A site that mixes hydrocarbon with polar groups sets a binder two tasks: it must cover the nonpolar surface, and it must replace the hydrogen bonds to water that nearby groups give up. The tRNA-splicing endonuclease subunit Sen15 domain-containing protein from Mucorineae presents such a site, spread over helices, strands and loops.

Target sequence, possibly one domain of the protein: MSFNHKLGDIATRSAGFESSKTILSQAIYTDLVLGKKWKEVDYKPVQSLDICIFLAKDPDRHEQLFILPIFQENTKLSIERIKDIFDLLSEDLAIEEEIEKLTLAIYAPDSTIVYYHIKKGLTRPIQRNLEKST

Starting design, a 70-residue minibinder that meets the site with two helices: QLVFSADAVASLYLHFMRFQRSLLAEFEEKEERGELSEEDREELEAARENMRRIEEAYRRRFGEEPEEEQ

Predicted structure:
């Protein structure tokens, strides 16, 4: 399936999501595939979060990442909210393993995207550790 | 709904629309030169549909017409 067909598929599978979150999902997919040129990028809509999660293999790390798109304005996440996100992902994904790590793809007002890694159970408030890239 | 996300949201729409327009323009250039393969034709149709979707979403959210096509 081609890149433009994949963008269309994200929109179709995100039917009923808020439009900005569908477009955010498409933009993160684009950055992973065309920006970073990663070869193994899959996605799954997560109804409880109104967004797609990406299952992508970083060629340098040789491990699969779970990447959650989020607008920068929504990065003030409490420990309780982070725990809720992990629980919702475990419930909504059709996989049996517990998710132990999550990567936030943070979209900023200047259109930059920052990737921030979180481990379950030992997370700190994200604002202290935020670093921009792109 | 919270308003404080509007700057990143507006930036997303405009920059992603610009990106989508540039992709579409590349395929349309190939079409003008008669260099569009059967596979490229399918890509062009998908790109056109994606552009229609984001333009409609923009109009619905901001209540105005997006930038005109080049």
């Amino acid at each position: 399936m081609s890149f433009n067909h994949k963008l269309g598929d994200i929109a179709t599978r995100s039917a009923g999501f808020e439009s900005s979150k569908t477009i955010l999902s498409q933009a993160i997919y684009t950055d992973l595939v065309l920006g970073k040129k990663w070869k193994e990028v899959d996605y799954k809509p997560v109804q409880s979060l109104d967004i797609c999660i990406f299952l992508a293999k970083d060629p340098d790390r040789h491990e699969q990442l779970f990447i959650l798109p989020i607008f920068q304005e929504n990065t003030k996440l409490s420990i309780e909210r982070i725990k809720d996100i992990f629980d919702l992902l475990s419930e909504d994904l059709a996989i049996e393993e517990e998710i132990e790590k999550l990567t936030l793809a943070i979209y900023a007002p200047d259109s930059t995207i920052v990737y921030y890694h979180i481990k379950k159970g030992l997370t700190r408030p994200i604002q202290r550790n935020l670093e921009k890239s792109t | 709904q919270l308003v404080f996300s509007a700057d990143a949201v507006a930036s997303l729409y405009l920059h992603f629309m610009r990106f989508q327009r540039s992709l579409l323009a590349e395929f349309e250039e190939k079409e003008e030169r008669g260099e569009l393969s059967e596979e490229d034709r399918e890509e062009l149709e998908a790109a056109r549909e994606n552009m229609r979707r984001i333009e409609e979403a923009y109009r619905r959210r901001f209540g105005e017409e997006p930038e005109e096509e080049q």

None of these binders has been made or assayed, and both structures and outcomes are computed. Each round applies script-chosen changes to the running best. Residues belong to the binder unless identified as the target's.

## Round 1: Positions 7, 8 and 43

The changes are Asp7→Pro, Ala8→Arg and Glu43→Met. Loop residue Asp7 grazes target Glu73 and Pro109. Ala8, in the first helix, rests against target Phe71, Tyr107 and Pro109, and its backbone hydrogen-bonds to target Glu73. Glu43, in the second helix, hydrogen-bonds to target Ser2 and Asn4.

The variant is expected to be a far weaker binder and is set aside. It cannot be placed reliably on the target. Arginine may be too large for alanine's niche, but any of the changes could be responsible.

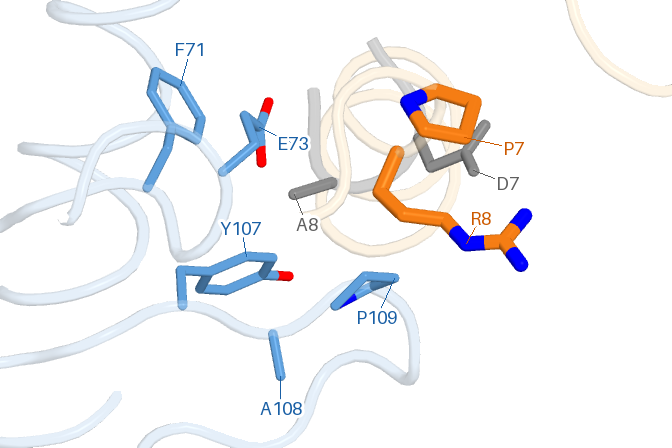
Ala8→Arg and Asp7→Pro, with old side chains in gray, new ones in orange, and target residues including Phe71, Glu73, Tyr107 and Pro109 in blue. In every panel, a dashed line is a polar contact in that particular model; the text follows the consensus of the predictions, so the two can differ.

## Round 2: Positions 13, 23 and 61

This round combines Tyr13→Phe, Leu23→Gln and Arg61→His. In the first helix, Tyr13 lies against target Ser20 and Ile23, hydrogen-bonding to the serine's backbone, while Leu23 skims target Phe3 and Asn4. Arg61, in the second, forms a salt bridge with target Glu18.

The result is a better predicted binder and becomes the running best. Phe13 keeps the ring's packing, Gln23 hydrogen-bonds to target Asn4, and His61 gives up the salt bridge. Ser11 and Glu43 gain bonds to the backbone of target Ser111 and Asn4, respectively. Giving the asparagine a polar partner plausibly helps, though the credit cannot be divided.

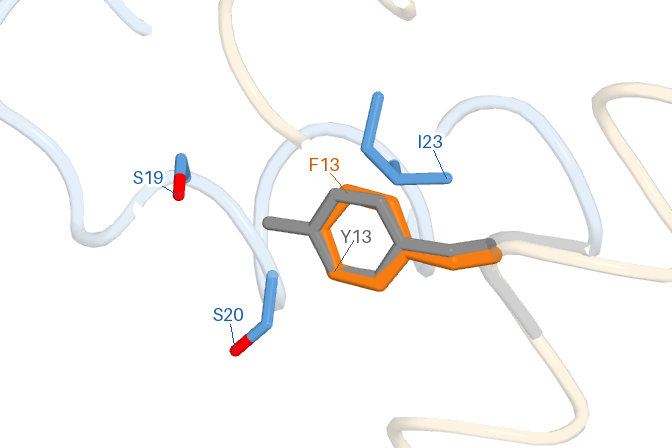
Tyr13→Phe beside target Ser19, Ser20 and Ile23.

## Round 3: Position 61

His61→Lys replaces a ring that only brushes target Glu18, Ser19 and Ser20.

The change is predicted to be neutral, so histidine stays. Lysine restores the salt bridge to target Glu18, while Ser11 loses its bond to target Ser111. The ion pair may earn little more than it costs to draw both charges away from water.

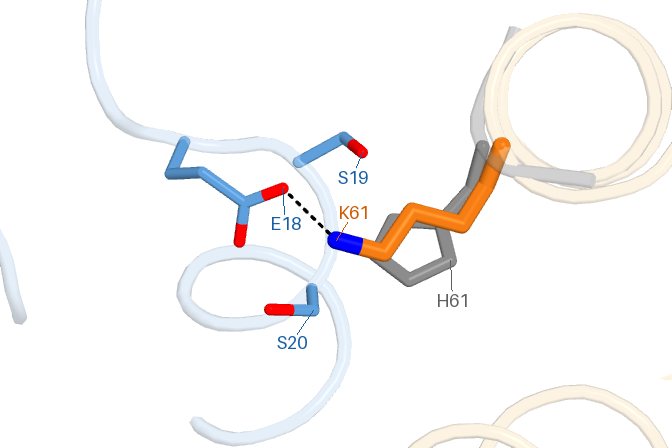
His61→Lys near target Glu18, Ser19 and Ser20.

## Round 4: Positions 6, 16 and 27

Ala6→Val, Phe16→His and Phe27→Asn come together. Loop residue Ala6 has no lasting partner. Along the first helix, Phe16 sits among target Leu7, Ile23, Gln26, Ala27 and Thr30, and Phe27 just reaches target Asn4.

The combination is inferior by the score and is dropped. His16 retains only target Ile23, Gln26 and Ala27, Val6 grazes target Pro109, Asn27 is disengaged, and Gln23 loses its hydrogen bond. A polar ring in a largely nonpolar seat is a likely cause, although it is not tested alone.

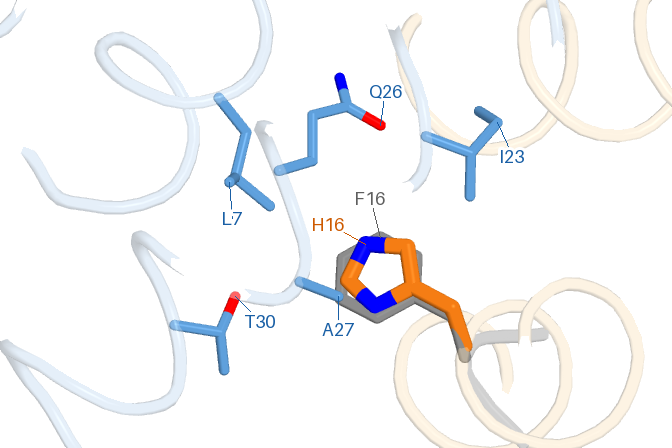
Phe16→His among target Leu7, Ile23, Gln26, Ala27 and Thr30.

## Round 5: Position 20

Gln20→Trp alters a first-helix residue in light contact with target Asn4 and Leu7.

This is predicted to be severely damaging, and glutamine is retained. The indole lies against target Phe3, Asn4 and Leu7, but Gln23 loses its bond to target Asn4, Ser11 its bond to the backbone of target Ser111, and Phe16 its contact with target Leu7. The large ring probably gains its contacts by disturbing the surrounding fit.

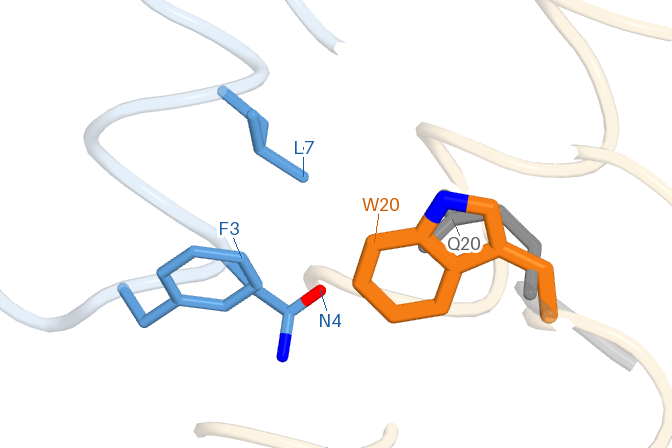
Gln20→Trp beside target Phe3, Asn4 and Leu7.

## Round 6: Position 54

Ile54→Phe exchanges a branched side chain for an aromatic one where the second helix meets target Ile23.

The variant is expected to be a stronger binder and takes over as the running best. Phe54 has the same partner, and Phe16 slips out of contact with target Leu7 and Thr30. The contacts do not explain the gain, though the ring may fill the space beside the target's isoleucine more completely.

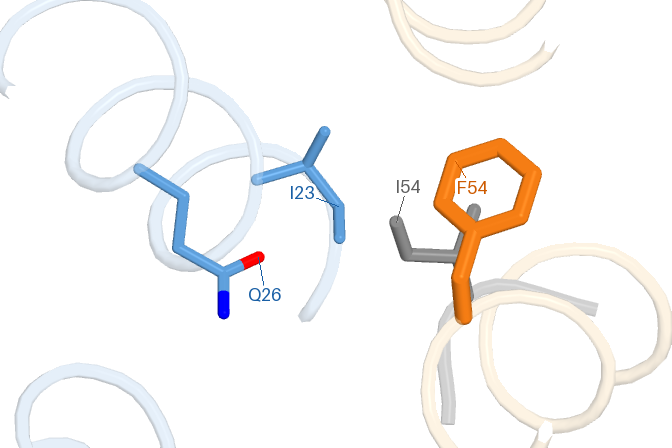
Ile54→Phe with target Ile23 and Gln26.

## Round 7: Position 19

Phe19→Thr replaces a first-helix ring nestled against target Phe3, Thr30 and Leu34.

A much poorer predicted binder results, and Phe19 stays. Threonine makes no persistent contact, and the other contacts are unaltered. The short, polar side chain apparently cannot reach the nonpolar patch that phenylalanine covers.

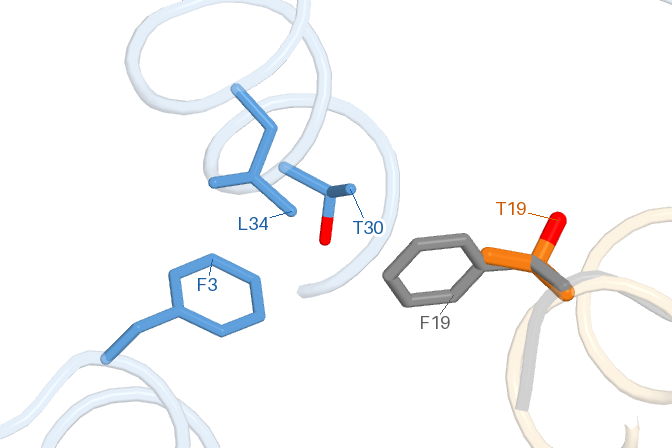
Phe19→Thr opposite target Phe3, Thr30 and Leu34.

## Round 8: Position 15

His15→Asn puts an amide in place of a first-helix imidazole that leans on target Ser111.

The substitution is predicted to be tolerated, without displacing the running best. Asn15 keeps the contact, suggesting that the ring is dispensable. Nearby, Ser11 gains a bond to target Ser111 while Ala8 parts from target Phe71 and Tyr107, shifts that may offset each other.

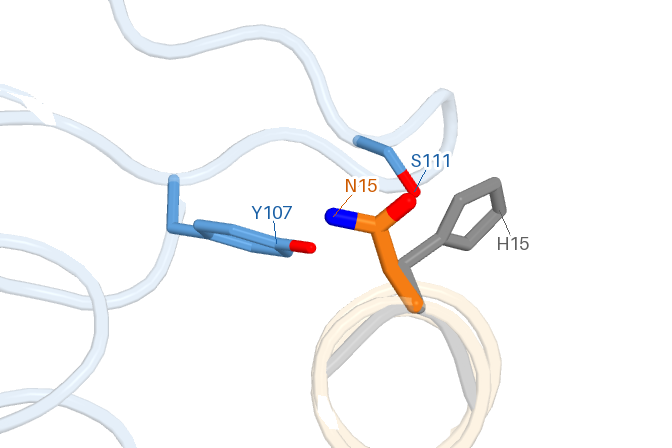
His15→Asn near target Tyr107 and Ser111.

## Round 9: Position 54 again

Phe54→Tyr adds a hydroxyl to the ring that rests on target Ile23.

The change is predicted to be strongly deleterious and is discarded. Tyr54 keeps that contact, and it also touches and hydrogen-bonds to target Gln26. The added contacts do not account for the loss. Perhaps stripping water from the hydroxyl costs more than the bond returns, or the bond holds the ring in a less favorable position.

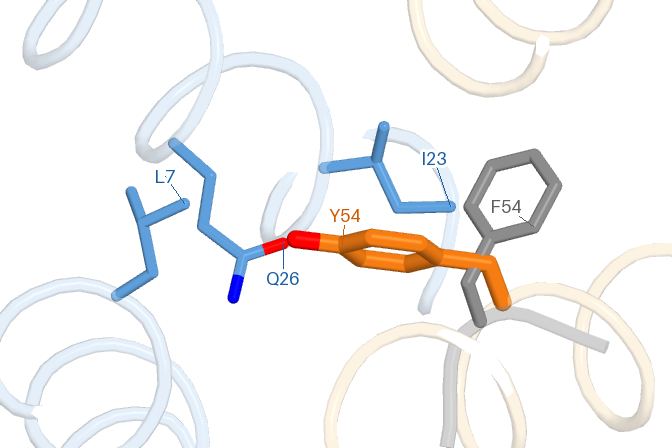
Phe54→Tyr with target Leu7, Ile23 and Gln26.

## Round 10: Positions 40, 46 and 57

Asp40→Glu, Ala46→Leu and Ala57→Leu all fall in the second helix. Asp40 has no regular partner, Ala46 meets target Asn4 and His5, and Ala57 skims target Ser19 and Ile23.

By the score the variant is level with the running best, which stands. Glu40 remains free, Leu46 keeps alanine's partners, and Leu57 settles against target Ser19, Thr22 and Ile23. Both alanine sites seem to have room for more bulk without rewarding it.

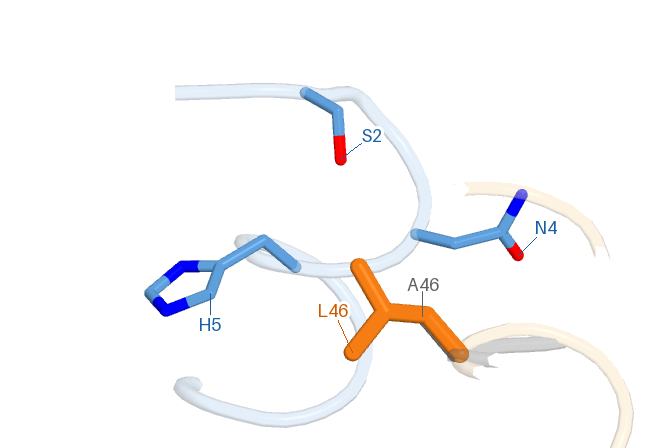
Ala46→Leu beside target Ser2, Asn4 and His5.

## Round 11: Position 48

Arg48→Lys swaps basic side chains at a second-helix position with no sustained target contact.

The effect is predicted to be neutral, and arginine remains. Lysine likewise finds no partner, so preserving the charge away from the interface presumably alters little.

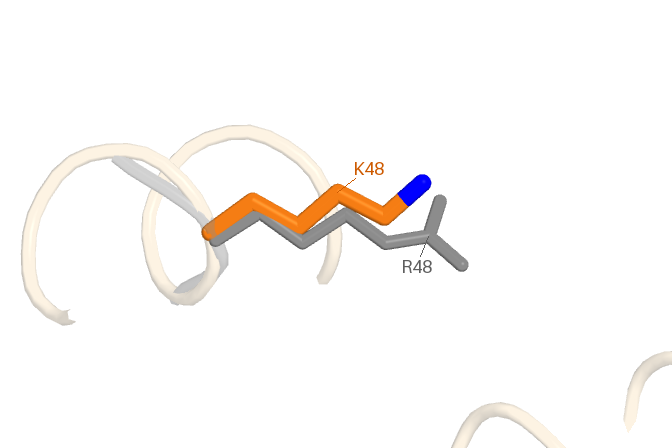
Arg48→Lys, with no target residue near enough to be drawn.

## Round 12: Position 57

Ala57→Leu is now tried alone, extending the methyl group that lightly touches target Ser19 and Ile23.

The variant is an equivalent predicted binder and is not adopted. Leu57 again contacts target Ser19, Thr22 and Ile23, and Phe13 and Phe16 pick up target Ser19 and Leu7, respectively, while Ala8 loses target Tyr107. Covering this partly polar surface with hydrocarbon may simply be worth little.

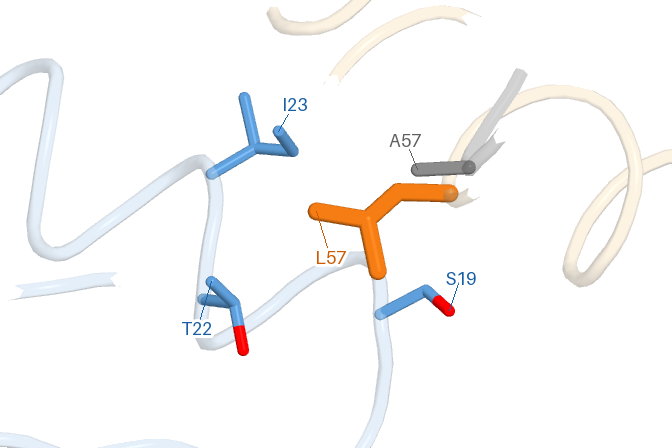
Ala57→Leu against target Ser19, Thr22 and Ile23.

## Round 13: Positions 6, 11 and 27

The changes are Ala6→Asn, Ser11→Arg and Phe27→Ala. In the running best, Ala6 and first-helix Ser11 both rest on target Pro109, with Ser11 also hydrogen-bonding to its backbone. Phe27 grazes target Asn4.

The set is far inferior by the score and is rejected. Asn6 and Ala27 lack steady partners, Arg11 scarcely reaches the proline, and Ala8 loses target Phe71, Tyr107 and Pro109. Arginine may pry this end of the helix away, although the other changes could contribute.

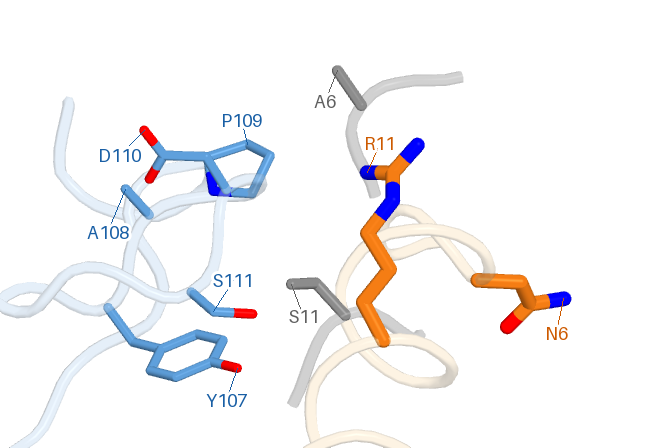
Ser11→Arg and Ala6→Asn along the target segment from Tyr107 to Ser111.

## Round 14: Positions 46, 47 and 57

Ala46→Leu and Ala57→Leu return with Ala47→Gly. Ala46 contacts target Asn4 and His5, its helical neighbor Ala47 contacts target Asn4, and Ala57 brushes target Ser19 and Ile23.

Together they are predicted to be tolerated, and the running best is unchanged. The leucines make the same contacts as before. Gly47 nearly loses target Asn4, but the backbone of Glu43 gains a bond to it, which may compensate.

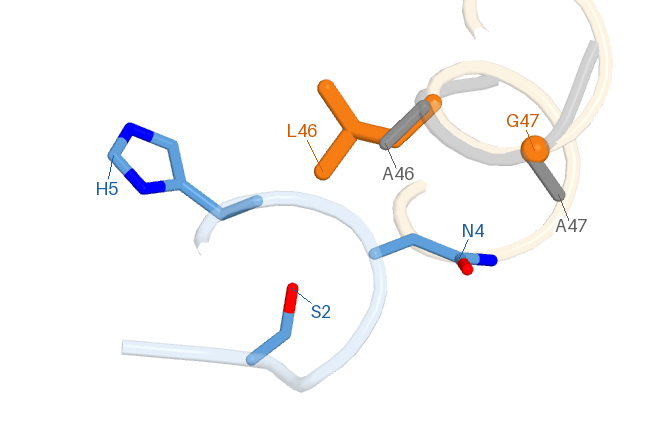
Ala46→Leu and Ala47→Gly near target Ser2, Asn4 and His5.

## Round 15: Positions 7, 8 and 50

This round joins Asp7→Leu, Ala8→Leu and Asn50→Arg. Asp7 lies near the like charge of target Glu73, and Ala8 fits against target Phe71, Tyr107 and Pro109. Asn50, in the second helix, hydrogen-bonds to the backbone of target Asn4.

The design is expected to be a much weaker binder and goes no further. No dependable bound arrangement emerges. Crowding at position 8 or loss of the Asn50 bond could outweigh any relief of charge repulsion.

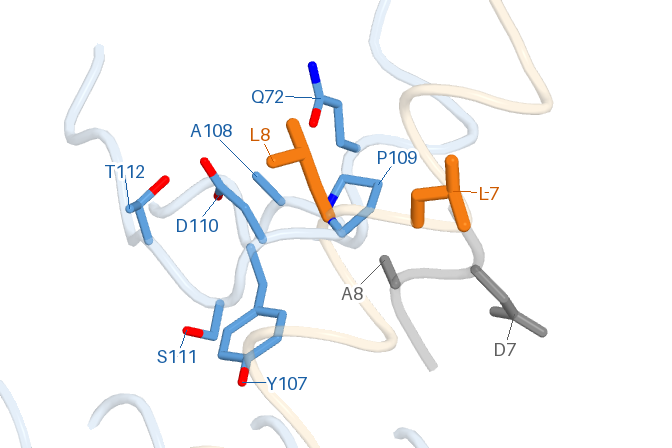
Ala8→Leu and Asp7→Leu, with the variant laid onto the earlier design's pose, near target Gln72 and Tyr107 through Thr112.

## Round 16: Position 5

Ser5→Met lengthens a loop residue that has no stable contact with the target.

The change is predicted to be neutral and is not carried forward. Methionine only skims target Pro109, probably burying too little surface to matter.

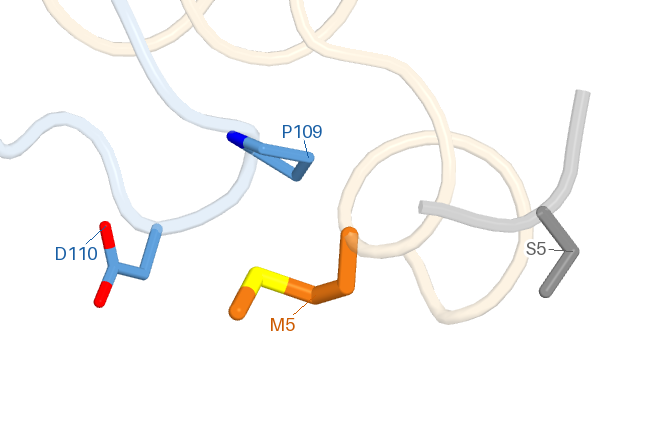
Ser5→Met near target Pro109 and Asp110, with the old binder laid onto the new pose.

## Round 17: Position 8

Ala8→Thr adds a hydroxyl and a methyl group to the residue facing target Phe71, Tyr107 and Pro109.

The variant is comparable by the score, so alanine stays. Thr8 keeps those partners, adds target Ala108 and hydrogen-bonds to target Glu73. The niche appears to admit modest growth, with the new bond perhaps only repaying the hydroxyl's lost hydration.

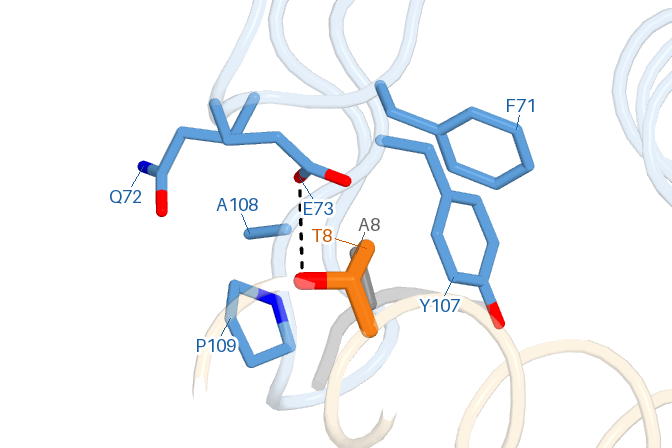
Ala8→Thr among target Phe71, Glu73, Tyr107, Ala108 and Pro109.

## Round 18: Positions 13, 42 and 53

Phe13→Trp accompanies Glu42→Trp and Arg53→Gly. Phe13 lies on target Ser20 and Ile23. In the second helix, Glu42 grazes target His5, while Arg53 rests on target Ala11 and hydrogen-bonds to target Thr12 and the backbone of target Gly8.

The variant is expected to bind about as well as the running best, which is kept. Trp13 adds contact with target Ser19 and a bond to target Ser20, Trp42 stays marginal, and Gly53 loses all of arginine's contacts. Gains at 13 may balance losses at 53, or neither may matter much.

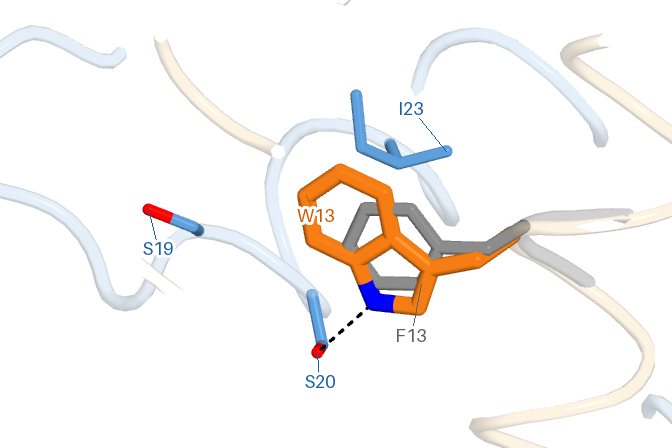
Phe13→Trp beside target Ser19, Ser20 and Ile23.

## The final design and what the site favors

The overall best comes from round 6 and carries Tyr13→Phe, Leu23→Gln, Arg61→His and Ile54→Phe. It is a far better predicted binder than the starting design, and its interface is modelled with confidence.

Final sequence: QLVFSADAVASLFLHFMRFQRSQLAEFEEKEERGELSEEDREELEAARENMRRFEEAYRRHFGEEPEEEQ

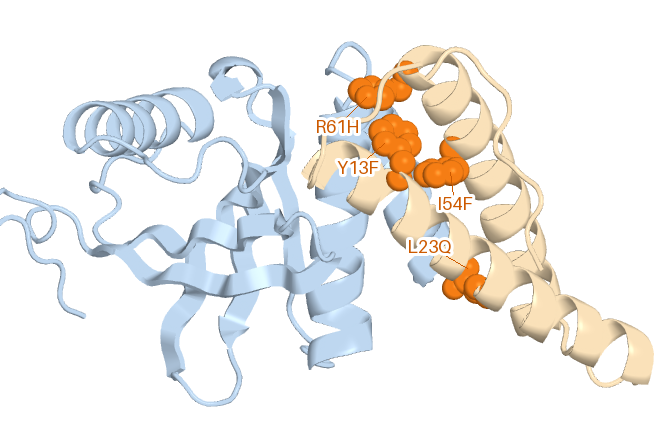
The whole final complex, with the target pale blue, the binder pale orange, and side chains that differ from the start as orange spheres.

The predictions favor a nonpolar core around target Ile23, built from Leu12, Phe13, Phe16 and Phe54. Val9 and Leu12 extend it toward target Phe71, and Phe19 covers target Phe3, Thr30 and Leu34. The clearest preferences are for phenylalanine over threonine at 19, and over both isoleucine and tyrosine at 54.

Around that core, they favor small residues beside target Pro109: alanine or threonine at 8 and, on less direct evidence, serine at 11. The best design meets target Asn4 with the hydrogen-bonding side chains of Gln23, Glu43 and Asn50, though none is varied alone. Extra bulk at 46 or 57 and a salt bridge from 61 bring no predicted gain.

The predictions argue against tryptophan at 20, a ring hydroxyl at 54 and a short polar residue at 19. Combined changes also cast suspicion on large side chains at 8 or 11 and a polar ring at 16. On this surface, added contacts alone are a poor guide to predicted binding, which appears to depend more on matching each side chain's size and polarity to its place.